The target, a VOC domain-containing protein, has the sequence: MKILQTLSRLYVNDLTSALEFHEELLGSPAAMRFKIPQIGLELAQIENILLIAGSDEALKPFRSTQATFLVDSLDEFKAYLEEKGAEILRGPNKVPTGKNMTVKHPDGSIVEYVEHSNRPENKK

The starting binder, a 120-residue nanobody, has the sequence: QVQLQESGGGLVQAGGSLRLSCAASGSIYSILATGWYRQAPGKQRELLASIINTGYTRYADSVKDRFTISRDNAKNTVYLQINSLKPEDTAVYYCNSLVQIGFLRYRDYWGQGTQVTVSS

The two are predicted to dock like this:
Amino acid sequence: MKILQTLSRLYVNDLTSALEFHEELLGSPAAMRFKIPQIGLELAQIENILLIAGSDEALKPFRSTQATFLVDSLDEFKAYLEEKGAEILRGPNKVPTGKNMTVKHPDGSIVEYVEHSNRPENKK
Amino acid sequence: QVQLQESGGGLVQAGGSLRLSCAASGSIYSILATGWYRQAPGKQRELLASIINTGYTRYADSVKDRFTISRDNAKNTVYLQINSLKPEDTAVYYCNSLVQIGFLRYRDYWGQGTQVTVSS
Repeated sequence: MKILQTLSRLYVNDLTSALEFHEELLGSPAAMRFKIPQIGLELAQIENILLIAGSDEALKPFRSTQATFLVDSLDEFKAYLEEKGAEILRGPNKVPTGKNMTVKHPDGSIVEYVEHSNRPENKK
Repeated sequence: QVQLQESGGGLVQAGGSLRLSCAASGSIYSILATGWYRQAPGKQRELLASIINTGYTRYADSVKDRFTISRDNAKNTVYLQINSLKPEDTAVYYCNSLVQIGFLRYRDYWGQGTQVTVSS
């Protein structure tokens, strides 16, 4: 049961200006950039930062999630977290690379857990 | 792979209504969102409405008072109710499913389209 990477989720209204700022701050270019018109969002990852951009309305269903943890085994984390009194808010959801879920920890913090069964996409 | 089948199109008089259906089948990976698009001849495909897996809906301003998107999870089917139709709504209507295929990896799946023709 191991956390492979932690990502801070930063919710912003404009991706271009946020990318310029964070790429300079971290000294690294964004690995990837996506538009997702169906949910009104644009996403980019820079090292351990996940930038999530959209209007305040578009962000509303997502902004309560504070972090994303990439993990080795979702099932082990689920069992552990439930034993510790955490609440599964969404999932587990199957994807080709494994599973993901969103969890409310006992302290009220909300974290997305993403299983990578082979390799994290951001290592490449 | 997700396969999408649209239905419910046809010829209708101005002021009429249709209910379009989008049935999803195949490998059931997490569908993040389903959207309805349309494309008139010589125009770009435009997003009309979408519903995300949490149930939250979005609409283009041009249709938000006349169109309603809804989902029946038991049937893996998303509906678009299109009311008060005008000749300018004449187009091929496409269903789209946005599927998560990995961390920060997504894929669009498209149906073949259903024709809506609105006569004056």

Residues are numbered sequentially along each chain, not by an antibody scheme. The site on the target comprises a helical segment (P37, Q38, I39), a largely hydrophobic surface of strands (including L7, F34, I36, L50, L70 and V114), and loops around P61 and P96. The binder's CDR3 covers the strands, CDR2 lies between target I39 and P61, and CDR1 meets the P96 loop. All structures and effects described here are predictions from models, untested by experiment. Each mutant is compared with its parent, the best design up to that point.

A33I/D108N is predicted to bind far worse than the starting design. In the parent, A33 of CDR1 only grazes target Q38 and I39, while D108 of CDR3 hydrogen-bonds to Q38. Isoleucine may crowd this spot, and a neutral amide may accept the bond less well than a carboxylate, but the mutant cannot be placed reliably on the target, so neither idea can be checked.

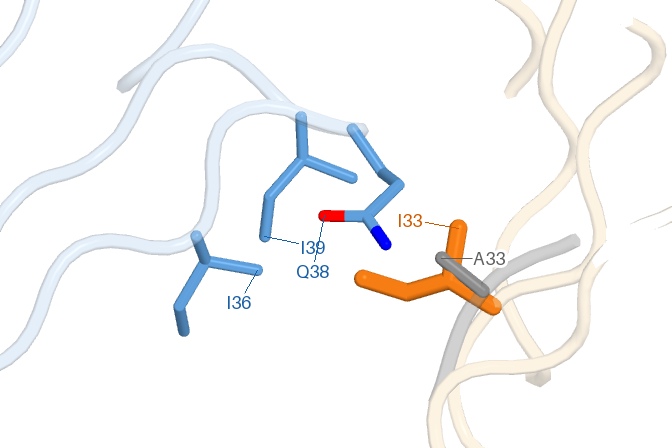
Binder replacement A33I beside target I36, Q38 and I39, with the old side chain gray, the new one orange and target residues blue. Throughout, dashed lines are the polar contacts of just the one model drawn; the discussion ignores those that don't recur across predictions.

S50R/L104V is strongly disfavored by the calculation, and no dependable complex emerges. The parent's S50, in CDR2, hydrogen-bonds to the backbone of target Q38, and its L104, in CDR3, rests against target F34, Q45 and L50. Arginine may be too large for the first site, or valine too short for the second.

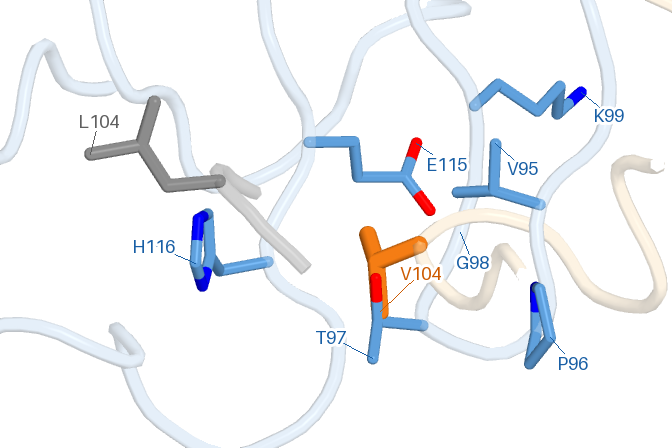
L104V, with the mutant superimposed on the parent's pose, shown with target V95 to K99, E115 and H116.

S50G alone is predicted to be highly deleterious, leaving the binding mode undefined. Glycine removes the hydroxyl that bonds to the backbone of target Q38 and makes the binder's chain more flexible. This suggests that the small serine helps fix the binder against the helical segment.

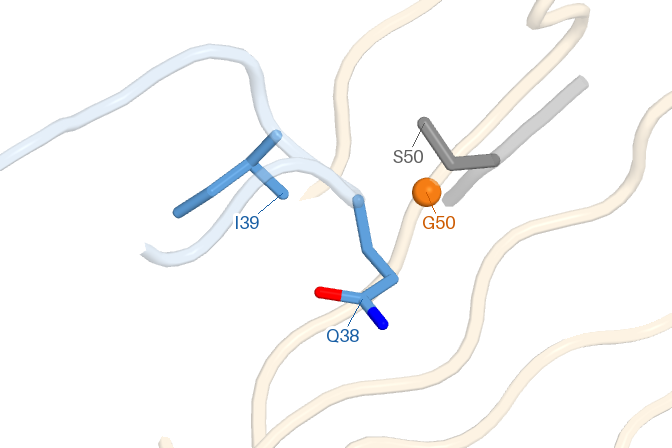
S50G beside target Q38 and I39.

G102W, in CDR3, is predicted to bind worse. Glycine scarcely reaches target T97, whereas tryptophan lies against T97, H116 and N118, and binder Y29 and V99 gain contacts with target K94 and P96, respectively. The added contacts do not explain the loss; the loop may need the conformational freedom of glycine.

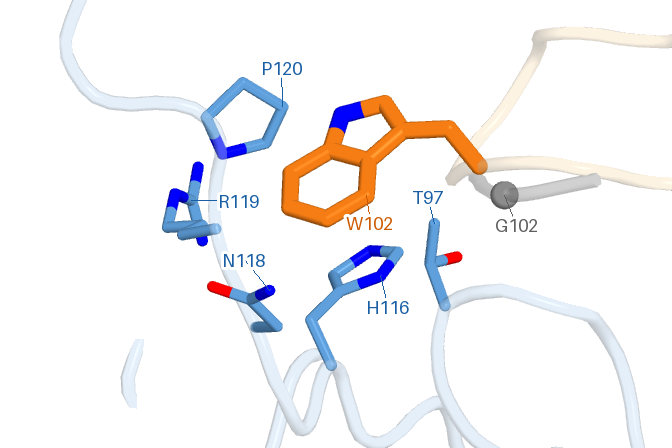
G102W with target T97, H116 and N118 to P120.

The calculation disfavors S50T. Threonine keeps both the backbone hydrogen bond and the packing with target Q38, but binder L47 loses target P37 and binder F103 loses target T68. The extra methyl group probably shifts the binder, implying that size matters here as well as the hydroxyl.

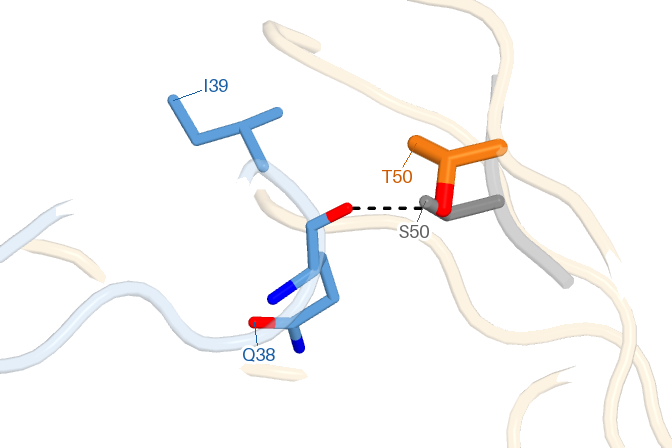
S50T next to target Q38 and I39.

Y29K/Y56I is predicted to be roughly neutral, and the parent is retained. In CDR1, lysine gives up the tyrosine's packing against target V95 and P96; in CDR2, isoleucine still meets target P61. Binder S30 loses its backbone bond to target K94, and binder I52 leaves P61 and F62. New contacts may compensate, as binder R58 reaches target G40 and binder I101 forms a backbone bond with T97.

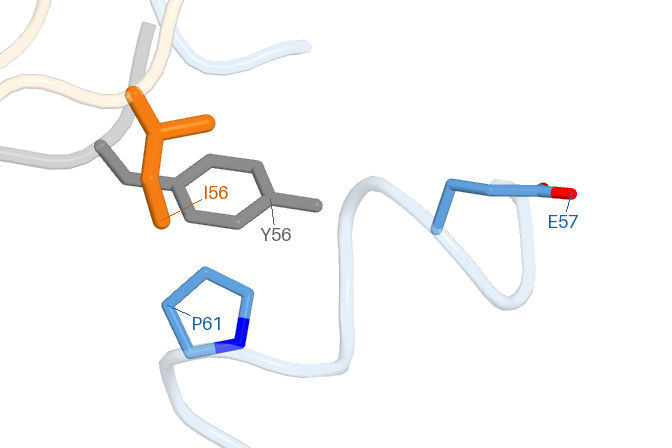
Y56I near target E57 and P61.

Y29M/L32W, both in CDR1, is predicted to bind much worse, with no convincing orientation on the target. Methionine removes the ring that covers target V95 and P96, and tryptophan adds bulk where leucine only brushes target I39. Crowding is plausible, although the two effects cannot be separated.

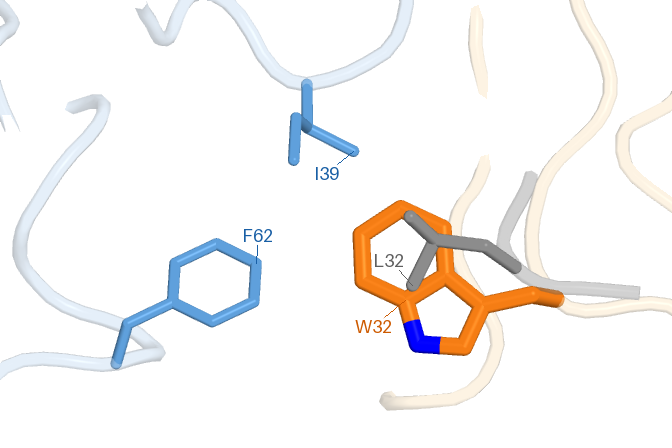
L32W, with the mutant overlaid on the parent's pose, beside target I39 and F62.

Y106F/D108T, in CDR3, is predicted to be deleterious. Phenylalanine keeps the contact with target I36 and adds F34 and L43, and binder S30 gains target P96. Threonine, however, loses the aspartate's hydrogen bond to target Q38 and hardly reaches it. The wider hydrophobic contact apparently fails to make up for that polar bond.

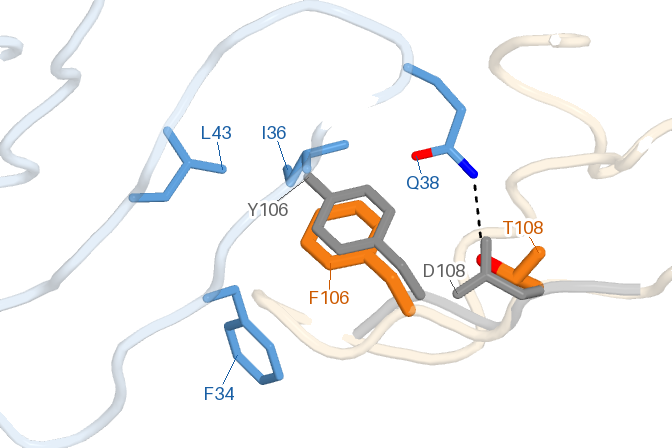
Y106F and D108T with target F34, I36, Q38 and L43.

The calculation strongly disfavors Y29F/L104V and finds no reliable complex. Phenylalanine preserves a ring that could cover target V95 and P96, whereas valine shortens the side chain that reaches target F34, Q45 and L50. L104V is the likelier cause, having now appeared in two poor mutants, but neither isolates it.

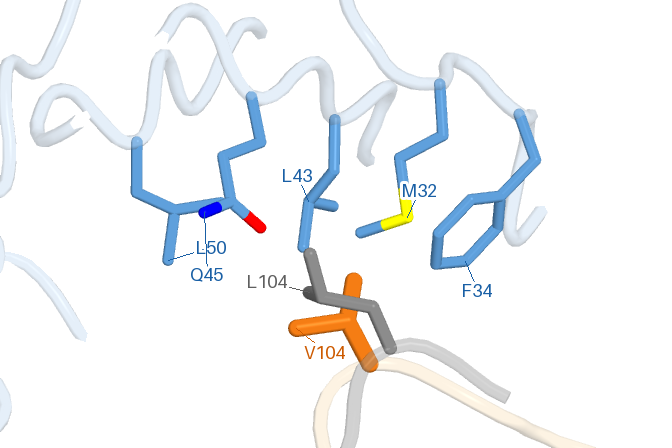
L104V among target M32, F34, L43, Q45 and L50.

L98A/R105Y, in CDR3, is predicted to bind worse. Alanine still touches target Q38 but loses the leucine's contact with I36. Tyrosine reaches target M32, where arginine had no stable partner; binder L32 also settles against target I36 and I39, and binder Y29 against K94. These gains may not offset the space vacated by leucine.

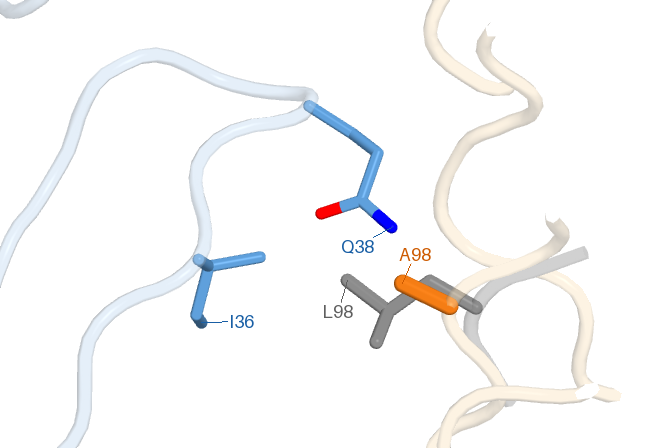
L98A beside target I36 and Q38.

Y56H/R58K, in CDR2, is predicted to be strongly deleterious. The parent's tyrosine lies on target P61 and its arginine on I39, but the mutant's position is too uncertain to assign contacts. Both side chains become smaller, and lysine keeps the charge without arginine's reach or flat guanidinium group.

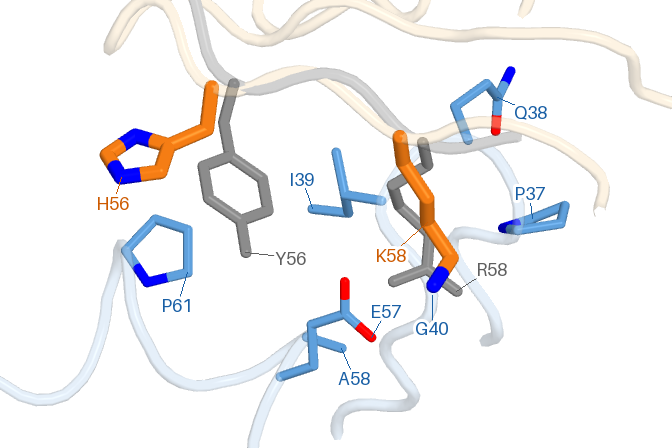
Y56H and R58K with target P37 to G40, E57, A58 and P61.

S50G/Y56F is predicted to bind far worse and has no well-defined binding mode. Phenylalanine could in principle still cover target P61, but glycine lacks the hydroxyl that bonds to target Q38. Given its effect alone, S50G is probably sufficient to account for the result.

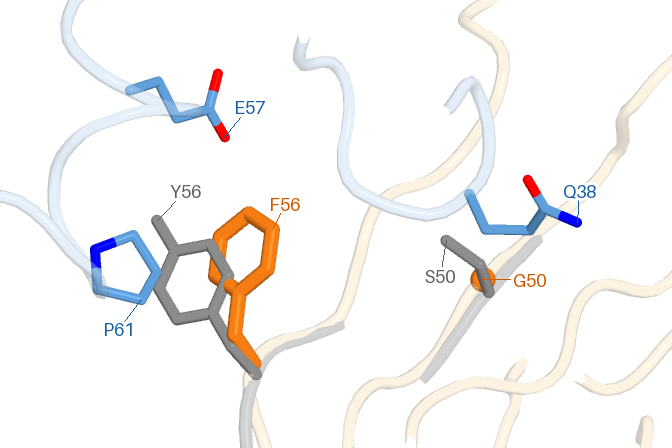
S50G and Y56F, with the mutant superimposed on the parent's pose, near target Q38, E57 and P61.

I101R, in CDR3, is predicted to bind better and becomes the parent. Arginine lies against target P96 as isoleucine did. Elsewhere, binder Y29 gains target K94, binder S30 hydrogen-bonds to N93, and binder Y106 reaches L43, while binder F103 loses T68. Arginine's aliphatic stem may preserve the packing while its charged end suits the solvent; it forms no new bond to the target itself, so the benefit may be indirect.

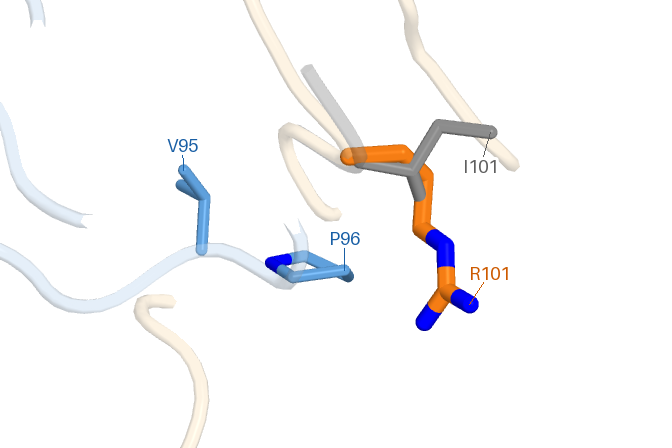
I101R beside target V95 and P96.

R58L is strongly disfavored by the calculation. In the new parent, this CDR2 arginine contacts target I39 and G40 and forms a salt bridge with E57; leucine retains only I39. Binder Y29 also leaves target V95 and P96, and binder S30 loses its bond to N93, although CDR3 gains contacts with target T68 and F34. Hydrophobic contact alone seems insufficient, and the earlier mutant containing R58K hints that charge alone may be too.

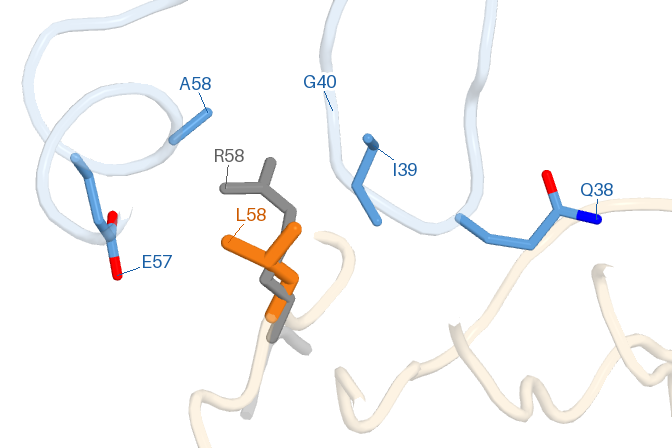
R58L with target Q38 to G40, E57 and A58.

L98N/R101K is predicted to bind much worse. Asparagine keeps target I36 but loses Q38, while lysine stays on target P96 and adds hydrogen bonds to T97 through its backbone. Binder Y29 loses target K94, V95 and P96, despite gains by binder L32, A33 and F103. A polar amide beside target I36 may be costly, consistent with the mutant containing L98A, but lysine could also contribute.

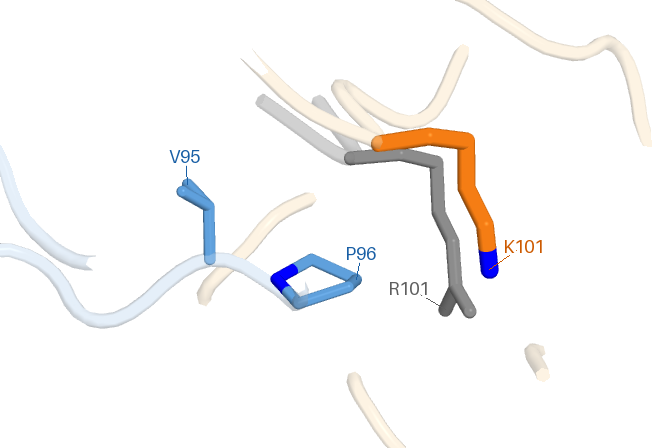
R101K next to target V95 and P96.

F103Y, in CDR3, is predicted to be highly deleterious. The ring still contacts target L7, L70, V114 and H116, while binder S30 loses its bond to N93 and binder Y106 loses L43. The ring's unchanged contacts do not explain so large an effect. A likely reason is the cost of burying a hydroxyl in a mostly nonpolar pocket.

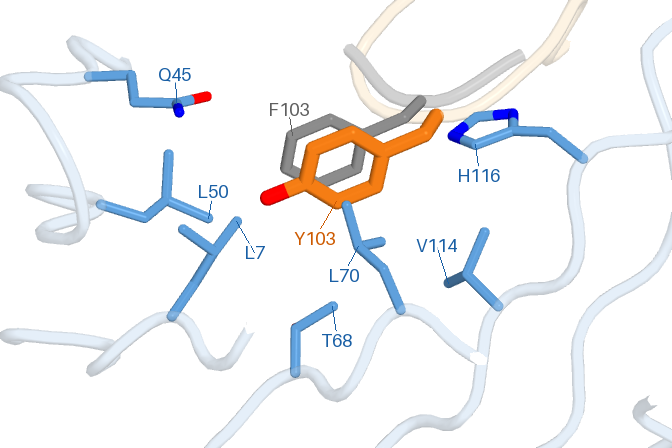
F103Y among target L7, Q45, L50, T68, L70, V114 and H116.

The calculation strongly disfavors L32R/Q100F, for which it finds no trustworthy placement. In the parent, L32 of CDR1 touches target I39 and Q100 of CDR3 touches V95. Arginine brings a charge to a hydrophobic neighbor and, like the earlier tryptophan, adds bulk; the rigid phenylalanine may also fit poorly.

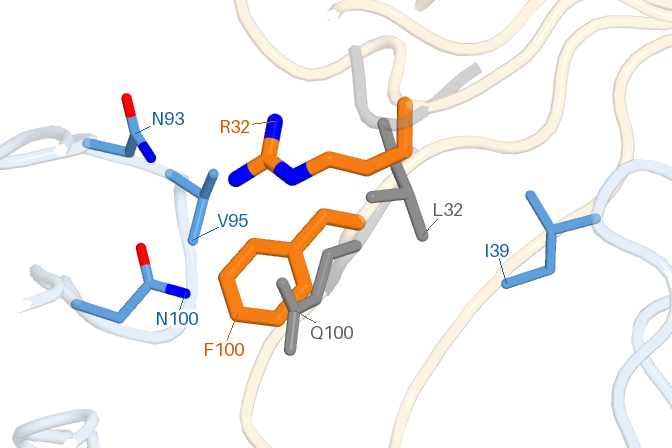
L32R and Q100F with target I39, N93, V95 and N100.

Y56H/Q100E is favored by the calculation, and both replacements are carried forward. Histidine maintains the contact with target P61, whereas glutamate trades packing against V95 for marginal contact with target N93, V95, P96 and N100. Binder S30 loses hydrogen bonds to N93 and the K94 backbone, and binder I52 loses P61. These contacts do not explain the gain, though glutamate might complement nearby positive charge. That histidine is tolerated here points toward R58K as the earlier liability, albeit in a different parent.

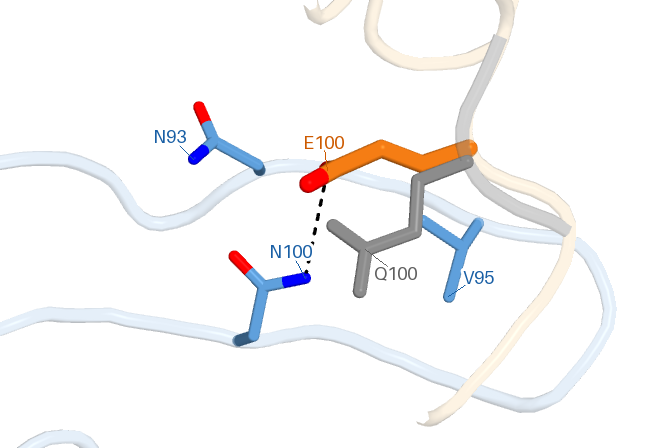
Q100E near target N93, V95 and N100.

The best design overall is Y56H/Q100E/I101R, which is predicted to bind far better than the starting design, with moderate confidence in the modelled interface. Its sequence is: QVQLQESGGGLVQAGGSLRLSCAASGSIYSILATGWYRQAPGKQRELLASIINTGHTRYADSVKDRFTISRDNAKNTVYLQINSLKPEDTAVYYCNSLVERGFLRYRDYWGQGTQVTVSS

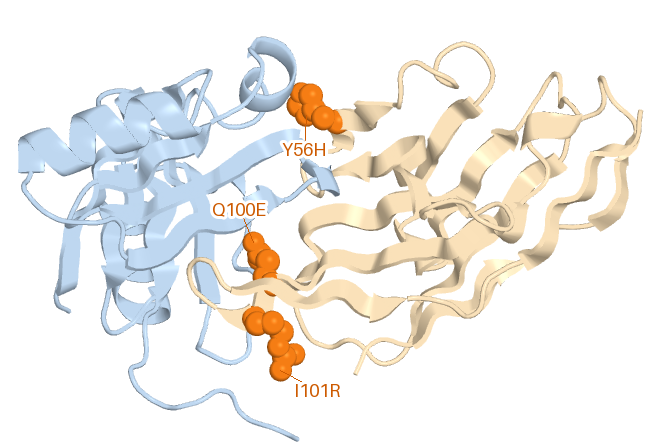
The final complex, with the target pale blue, the binder pale orange and the side chains changed by Y56H/Q100E/I101R as orange spheres.

The predictions favor a binder that surrounds target Q38 with hydrogen-bonding partners, supplied in the final model by binder Y37, S50, N96 and D108. Position 50 is the clearest case, since serine is preferred to both glycine and threonine. Over the target's strands, they favor nonpolar packing from CDR3, above all phenylalanine rather than tyrosine at 103. Binder L98, L104 and Y106 extend this surface, although the evidence for them, as for D108, comes from paired replacements.

Around this core, the calculation favors arginine at binder position 58, against target I39, though its salt bridge to E57 is not present in every model. It also favors arginine at 101, against target P96, and binder H56 and E100 taken together. It argues against tryptophan in place of G102 and, less certainly, against larger residues at 32 and shorter or polar substitutes for the CDR3 leucines. Additional contacts alone are a poor guide, because several mutants gain them and are still predicted to bind worse.